# Designing a minibinder for DarP

The target is dual-action ribosomal maturation protein DarP.

Target sequence: MKQKPEDWLNDVPDNQEDDEDDEIIWVSKSEIKRDAEALKDLGAELVDLGKNALEKIPLDDDLRAAVELAQRITREGRRRQLQLIGKLLRARDPEPIQIALDKLNNRHNQQVALFHKLEQLRDRLITEGDDVIPEILALYSHADRQQLRSLVRNAQKEKAANKPPKAARQIFQYLRELAETTN

Starting binder: NQAEEDAFSIMGRAYLQGNEDFAEAFLDFRFTKNPAELKKLIKVAKSLKSSLPSMEETIDRFLAYLESLQ

Folding the sequences together gives this model.
């Protein structure tokens, strides 16, 4: 009974290759190469971070110095430094670094999704006017109805006069402040 | 559409650097569709290439799209 395939089903179907016997090799050469590409991409993500975000990533001194150098150099030197960072990551457990990056990326994805929602609300406020304000108040109960009306009128005037979108930007910023203070 | 996806990807990476200039310029251009805002967006996107090495290809593709609109 316990020697049924299910005992083994926490494993790979090992009936194909020669190297399956060596070490429960569930990782093909192709997968190892993909992991190396993932670590190179991980290094590039680290180099893109700002100072505050990079401080939240658990990097040892050597790896942190290598990432910070890559942030300061440009062009060909940066490409070589990124390859070095990938090699340094390969010598370490990348999981704590990936977890910290995933937390940052999740927040960034939520910010981009919020940006898209707020852009649509702003556009509706400007095109549909007061009919959208009750929806805003349902989402953000502390919103100032008179302030919204004033900004909408100004944004409509700016658009009609083909002026820089100062009031439209202010509407977006106000909605963003409301969203941030509601949670 | 590819340009919108590229813009949001760039925006997200810029946010991780604490940089909102791209988002502001993108928002302005999407609202007005004016040449002035397009030029600003192109300028901001070009300046991001040096600080976002992982995004070079995406930024170049987005810039090509923007420049096709001029």
């Amino acid at each position: 009974m316990k020697q049924k395939p299910e005992d083994w089903l926490n494993d790979v179907p090992d009936n194909q290759e020669d190297d399956e016997d060596d070490e429960i090799i569930w990782v093909s050469k192709s997968e190892i190469k993909r992991d190396a590409e993932a670590l190179k991409d991980l290094g590039a993500e680290l180099v893109d971070l700002g100072k505050n975000a990079l401080e939240k990533i658990p990097l040892d001194d050597d790896l942190r110095a290598a990432v910070e150098l890559a942030q300061r150099i440009t062009r060909e030197g940066r490409r070589r430094q990124l390859q070095l960072i990938g090699k340094l990551l390969r010598a370490r457990d990348p999981e704590p670094i990936q977890i910290a990056l995933d937390k940052l990326n999740n927040r960034h994805n939520q910010q981009v999704a919020l940006f898209h929602k707020l852009e649509q609300l702003r556009d509706r406020l400007i095109t549909e006017g007061d009919d959208v304000i009750p929806e805003i108040l349902a989402l953000y109960s502390h919103a100032d109805r008179q302030q919204l009306r004033s900004l909408v009128r100004n944004a409509q005037k700016e658009k009609a006069a083909n002026k820089p979108p100062k009031a439209a930007r202010q509407i977006f910023q106000y909605l963003r402040e409301l969203a941030e203070t509601t949670n | 559409n590819q340009a919108e996806e590229d813009a949001f990807s760039i925006m997200g990476r810029a946010y991780l650097q604490g940089n909102e200039d791209f988002a502001e310029a993108f928002l302005d251009f999407r609202f007005t569709k004016n040449p002035a805002e397009l030029k600003k967006l192109i300028k901001v996107a070009k300046s991001l290439k040096s600080s976002l090495p992982s995004m070079e290809e995406t930024i170049d593709r987005f810039l090509a799209y923007l420049e096709s609109l001029q």

All structures and binding effects here are computed predictions rather than laboratory measurements.

## 1. L52Y

Q: The binder's loop residue L52 rests against target D48. L52Y: keep or toss, going by predicted binding?

A: Either; binding is about the same, so the starting design remains the incumbent. Tyrosine only grazes target G50, suggesting that leucine's contact matters little.

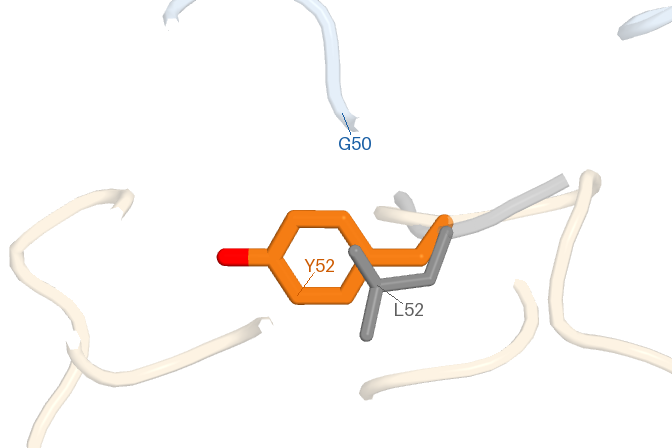
L52Y near target G50, with the old binder overlaid on the new pose, the old side chain gray, the new one orange and target residues blue. Only one of the repeated predictions is pictured each time, with dashes for its possible hydrogen bonds; the description keeps to bonds found in a majority of the models.

## 2. F8W+D28E+F31R+T32D

Q: Binder F8, in helix 1, touches target V112, F115 and H116. In helix 2, D28 pairs with target R169, F31 contacts R122, I126 and A168, and D28, F31 and T32 all meet P165. Is predicted binding impaired by F8W+D28E+F31R+T32D?

A: Yes, severely, and no reliable pose emerges. Putting arginine beside target R122 may contribute, but no single mutation can be blamed.

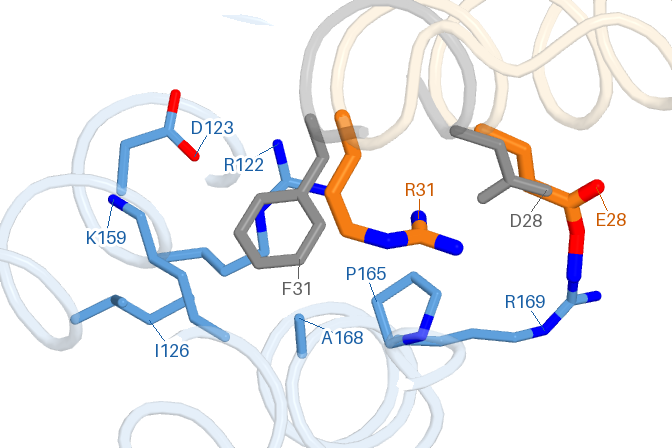
F31R and D28E with target R122, I126, P165, A168 and R169.

## 3. K40R

Q: Binder K40, in helix 3, sits near the similarly charged target R169. Would K40R disrupt modelled binding?

A: No, binding looks undisturbed, and the incumbent stays. Arginine is also positive, so any repulsion presumably remains.

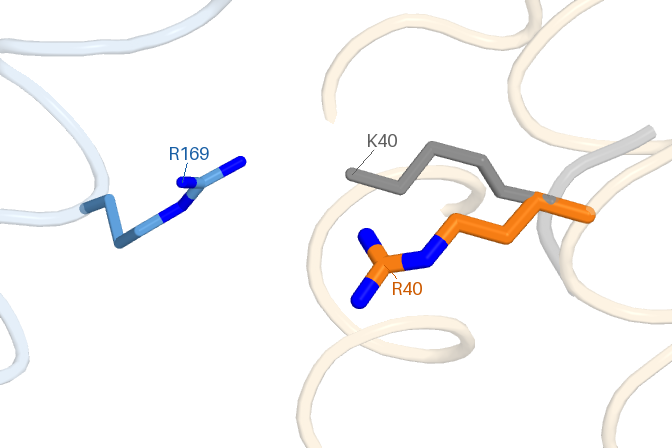
K40R beside target R169.

## 4. N34R

Q: The binder's loop residue N34 hydrogen-bonds to target N162. If N34R went in, would the predicted complex be more or less stable?

A: More stable, making this mutant the incumbent. Arginine hydrogen-bonds to the backbone of target N162 and K163 and lies against N162 and P164. Its reach and hydrogen-bond donors probably suit the exposed carbonyls of this loop.

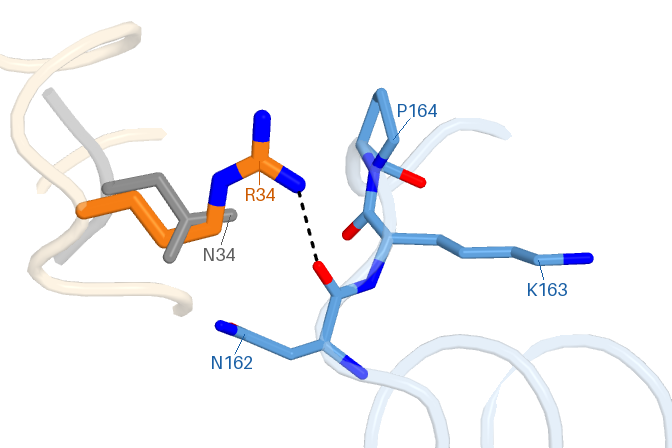
N34R with target N162, K163 and P164.

## 5. A23M

Q: Binder A23, in helix 2, touches target F115. Does the A23M mutant gain or lose predicted affinity?

A: It gains affinity and becomes the incumbent. Methionine reaches both F115 and F172 on the target. Its flexible, nonpolar chain likely fills space beside these rings, outweighing the loss of a salt bridge between binder E24 and target R169.

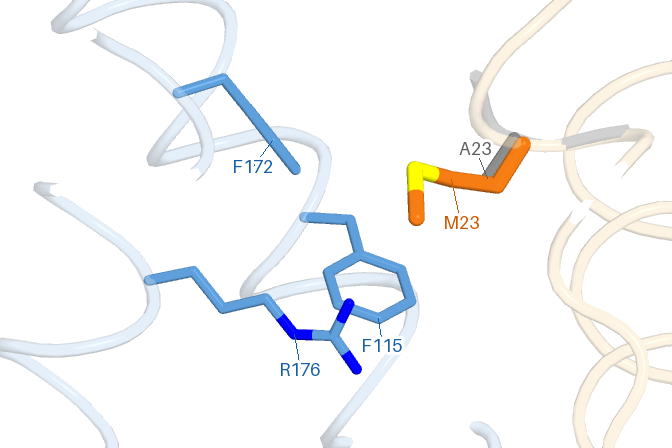
A23M with target F115, F172 and R176.

## 6. E20D+D28S+L52Y+M55K

Q: Binder E20 and D28 form salt bridges with target R176 and R169, respectively, and D28 also touches P165. In a binder loop, L52 contacts target D48 and M55 grazes it. E20D+D28S+L52Y+M55K: keep or toss, by prediction?

A: Toss; binding worsens sharply. D20 retains its salt bridge, while S28, Y52 and K55 make only glancing contacts, and binder R34 loses its bond to target N162. The missing charge at 28 is a plausible cause, though this mutant does not isolate it.

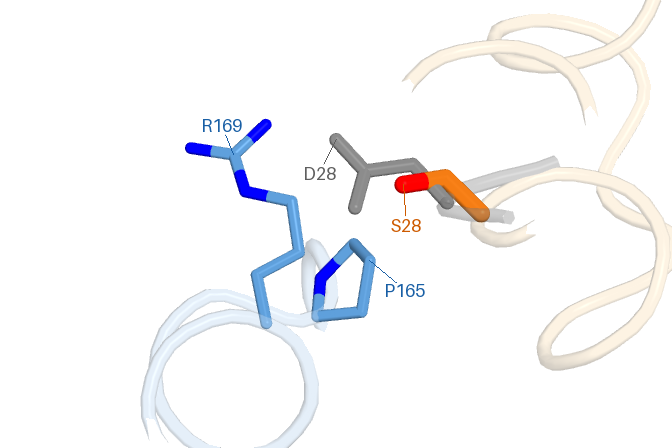
D28S near target P165 and R169.

## 7. G12F+E20N+E24D+L27A

Q: Binder G12, in helix 1, skims target H108 and V112. In helix 2, E20 pairs with target R176, E24 has no stable partner, and L27 touches E119 and F172. Is computed binding impaired by G12F+E20N+E24D+L27A?

A: Not at all; it is enhanced, and all four mutations enter the incumbent. The pose shifts. F12 lies against target R107, H108 and Q111. N20 still touches R176, but D24 now supplies the salt bridge and also hydrogen-bonds to Q173. A27 meets F115 and F172, and its backbone bonds to R122.

Binder F8 and F26 also pick up contact with target F115. A ring replacing glycine and a smaller residue at 27 may seat the helices better, but the credit belongs to the set.

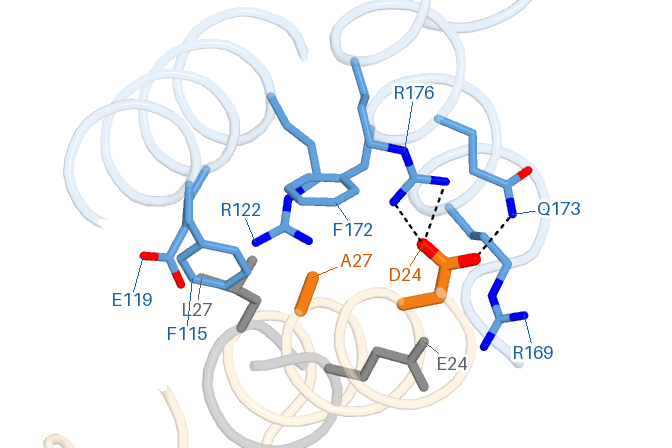
L27A and E24D with target F115, R122, F172, Q173 and R176.

## 8. M11L+R30K+E37Q+E57Q

Q: Binder M11 and R30 touch target F115, and R30 pairs with E119. E37, in helix 3, meets target P165, while E57, in helix 4, has no lasting contact. Would M11L+R30K+E37Q+E57Q disrupt predicted binding?

A: Yes, heavily, so the incumbent stays. L11 and K30 preserve the old contacts, and neither glutamine engages the target. Target P165 loses binder residues 28 and 37 but gains F31, and binder D24 loses its bond to Q173. These changes hardly explain so large a drop.

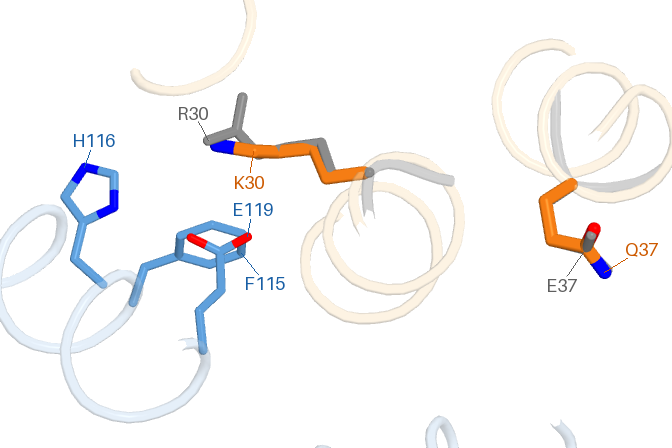
R30K and E37Q with target F115, H116 and E119, the old binder overlaid on the new pose.

## 9. F31N

Q: Binder F31, in helix 2, nestles against target R122, I126 and A168. With F31N, would the modelled complex be more or less stable?

A: Much less stable, and the mutation is dropped. Asparagine retains only R122, and binder D24 loses its bond to target Q173. A small polar amide probably cannot cover the nonpolar I126 and A168 as the ring does.

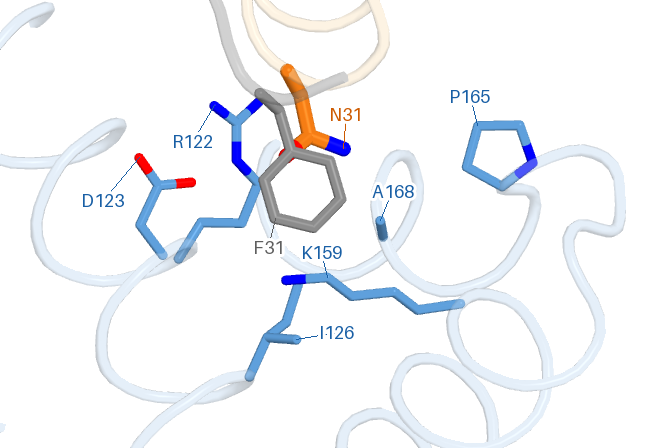
F31N with target R122, I126 and A168.

## 10. E57D

Q: Binder E57, in helix 4, makes no consistent target contact. Tell me whether E57D gains or loses predicted affinity.

A: Neither; affinity is about unchanged, and the incumbent stands. Aspartate has the same charge and also stays clear of the target, which likely explains the indifference.

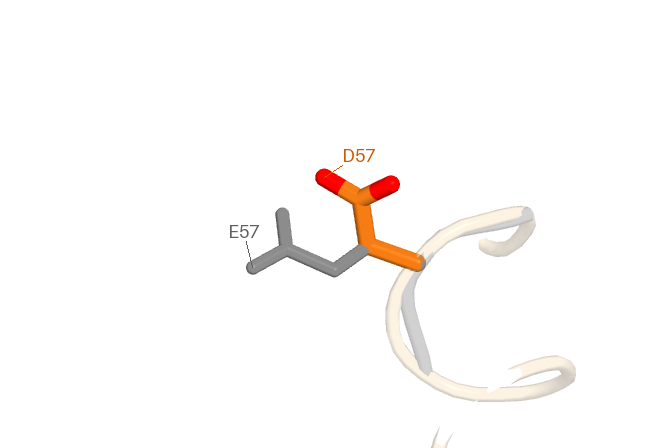
E57D, with the old binder overlaid on the new pose and no target residue close enough to draw.

## 11. R34G

Q: Binder R34 bonds to the backbone of target N162 and K163 and touches P164. R34G: keep or toss, on computed binding?

A: Toss; binding worsens. Glycine has no steady hold on the target loop, and binder D28 and E37 slip off P165. Since arginine outperforms both asparagine and glycine, its long, hydrogen-bonding side chain appears to matter.

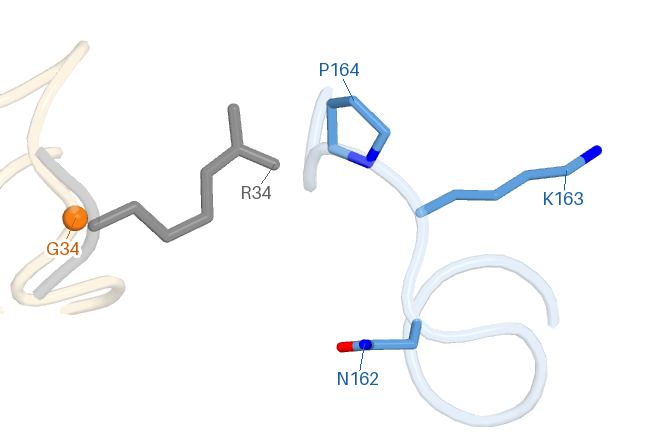
R34G with target N162, K163 and P164.

## 12. M11D

Q: Binder M11, in helix 1, leans on target F115. Is predicted binding impaired by M11D?

A: Yes, greatly, and the mutation is discarded. With no dependable pose, the new contacts are unknown. Burying a carboxylate against an aromatic ring would probably be costly, and aspartate also favors helices less than methionine does.

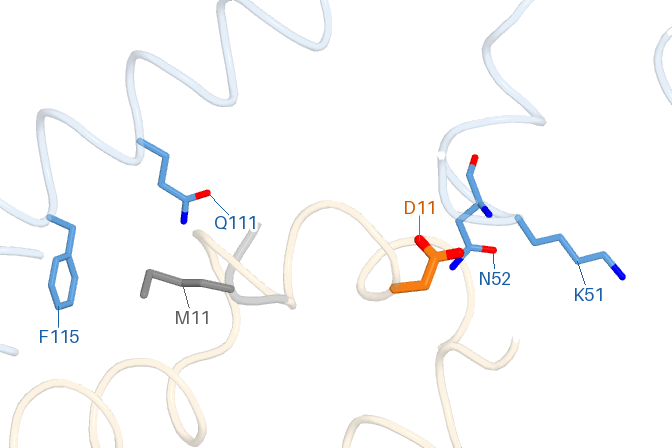
M11D near target Q111 and F115, with the mutant overlaid on the incumbent's pose.

## 13. F8L

Q: Binder F8, in helix 1, covers target V112, F115 and H116. Would F8L be expected to disrupt binding?

A: No, binding looks about the same, and the incumbent keeps F8. Leucine reaches the same residues, suggesting that nonpolar bulk suffices here without a ring.

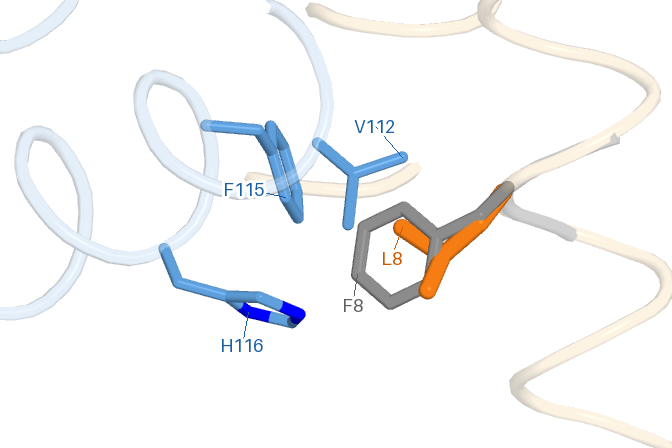
F8L with target V112, F115 and H116, the old binder overlaid on the new pose.

## 14. F26E

Q: Binder F26, in helix 2, sits against target F115. If F26E went in, would the computed complex be more or less stable?

A: Far less stable, so F26 stays. The mutant has no trustworthy pose. A charge likely spoils the nonpolar cluster around F115, and may also disturb the binder's own core.

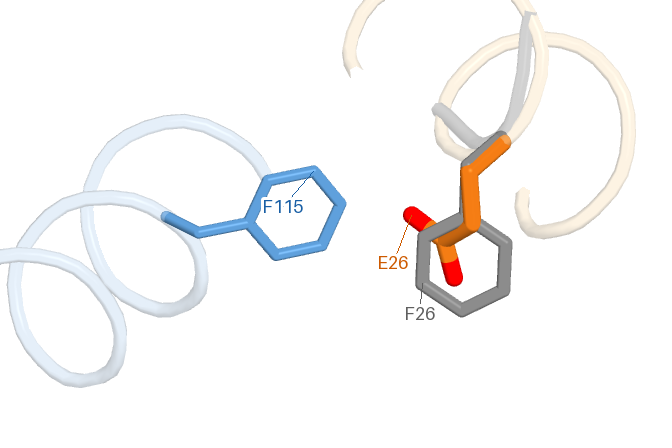
F26E beside target F115, with the mutant overlaid on the incumbent's pose.

## 15. D28W

Q: Binder D28, in helix 2, touches target P165 and forms a salt bridge with R169. Does D28W gain or lose predicted affinity?

A: It loses affinity and is set aside. Tryptophan touches both residues but cannot form the salt bridge. Binder D24 also lets go of target Q173, and A27 loses its bond to R122. Bulk seems a poor substitute for charge here.

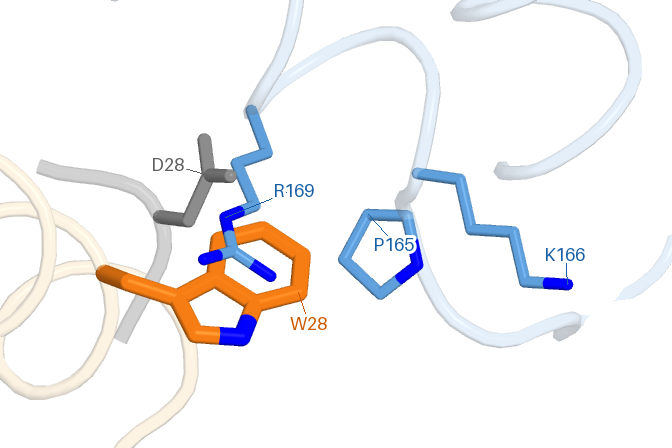
D28W with target P165, K166 and R169.

## 16. R13Q+Y15W+R34L+E37D

Q: In binder helix 1, R13 brushes target D48 and A53, and Y15 contacts Q111. Binder R34 holds the target's N162–P164 loop, and E37 touches P165. R13Q+Y15W+R34L+E37D: keep or toss, by predicted binding?

A: Toss; binding is much worse, and no convincing pose appears. Leucine's side chain cannot make the hydrogen bonds of R34, which may contribute, but the four effects cannot be separated.

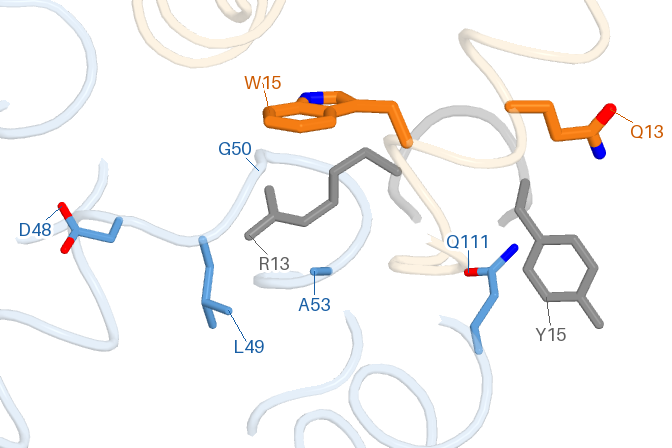
R13Q and Y15W near target D48, A53 and Q111, with the mutant overlaid on the incumbent's pose.

## What DarP wants from a binder

The best design is mutant 7, carrying G12F+E20N+A23M+E24D+L27A+N34R. It is predicted to bind far better than the start, with a confidently modelled interface.

Final binder: NQAEEDAFSIMFRAYLQGNNDFMDAFADFRFTKRPAELKKLIKVAKSLKSSLPSMEETIDRFLAYLESLQ

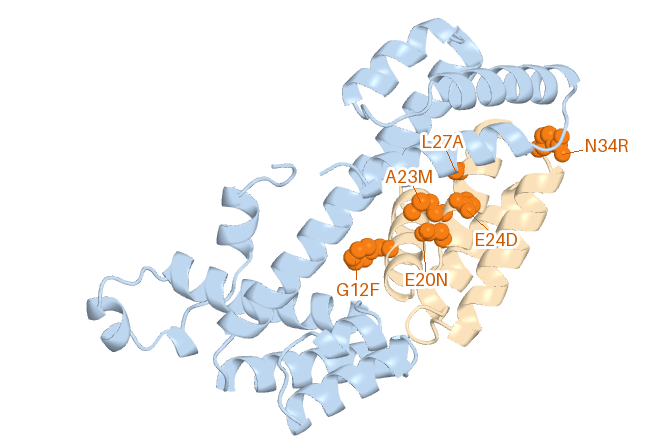
The final complex, with the target pale blue, the binder pale orange and side chains that differ from the start as orange spheres.

The predictions favor nonpolar cover for target F115 and its neighbors, supplied by binder F8, M11, M23, F26 and A27. Methionine at 23 also reaches target F172, and leucine serves about as well as phenylalanine at 8. Binder F31 provides a second nonpolar anchor, on target R122, I126 and A168. F12 against target H108 and the small A27 belong to a favorable set, though neither is tested alone.

Around these anchors, the predictions favor complementary charges: binder D28 with target R169, D24 with R176 and R30 with E119. Of these, only position 28 is tested alone. Arginine is the preferred residue of those tried at 34, where it bonds to the backbone of the target's loop.

The changes to avoid are acids at binder positions 11 and 26, a small polar residue at 31, glycine at 34, and trading the charge at 28 for bulk. The single substitutions tried at 40, 52 and 57 make little predicted difference.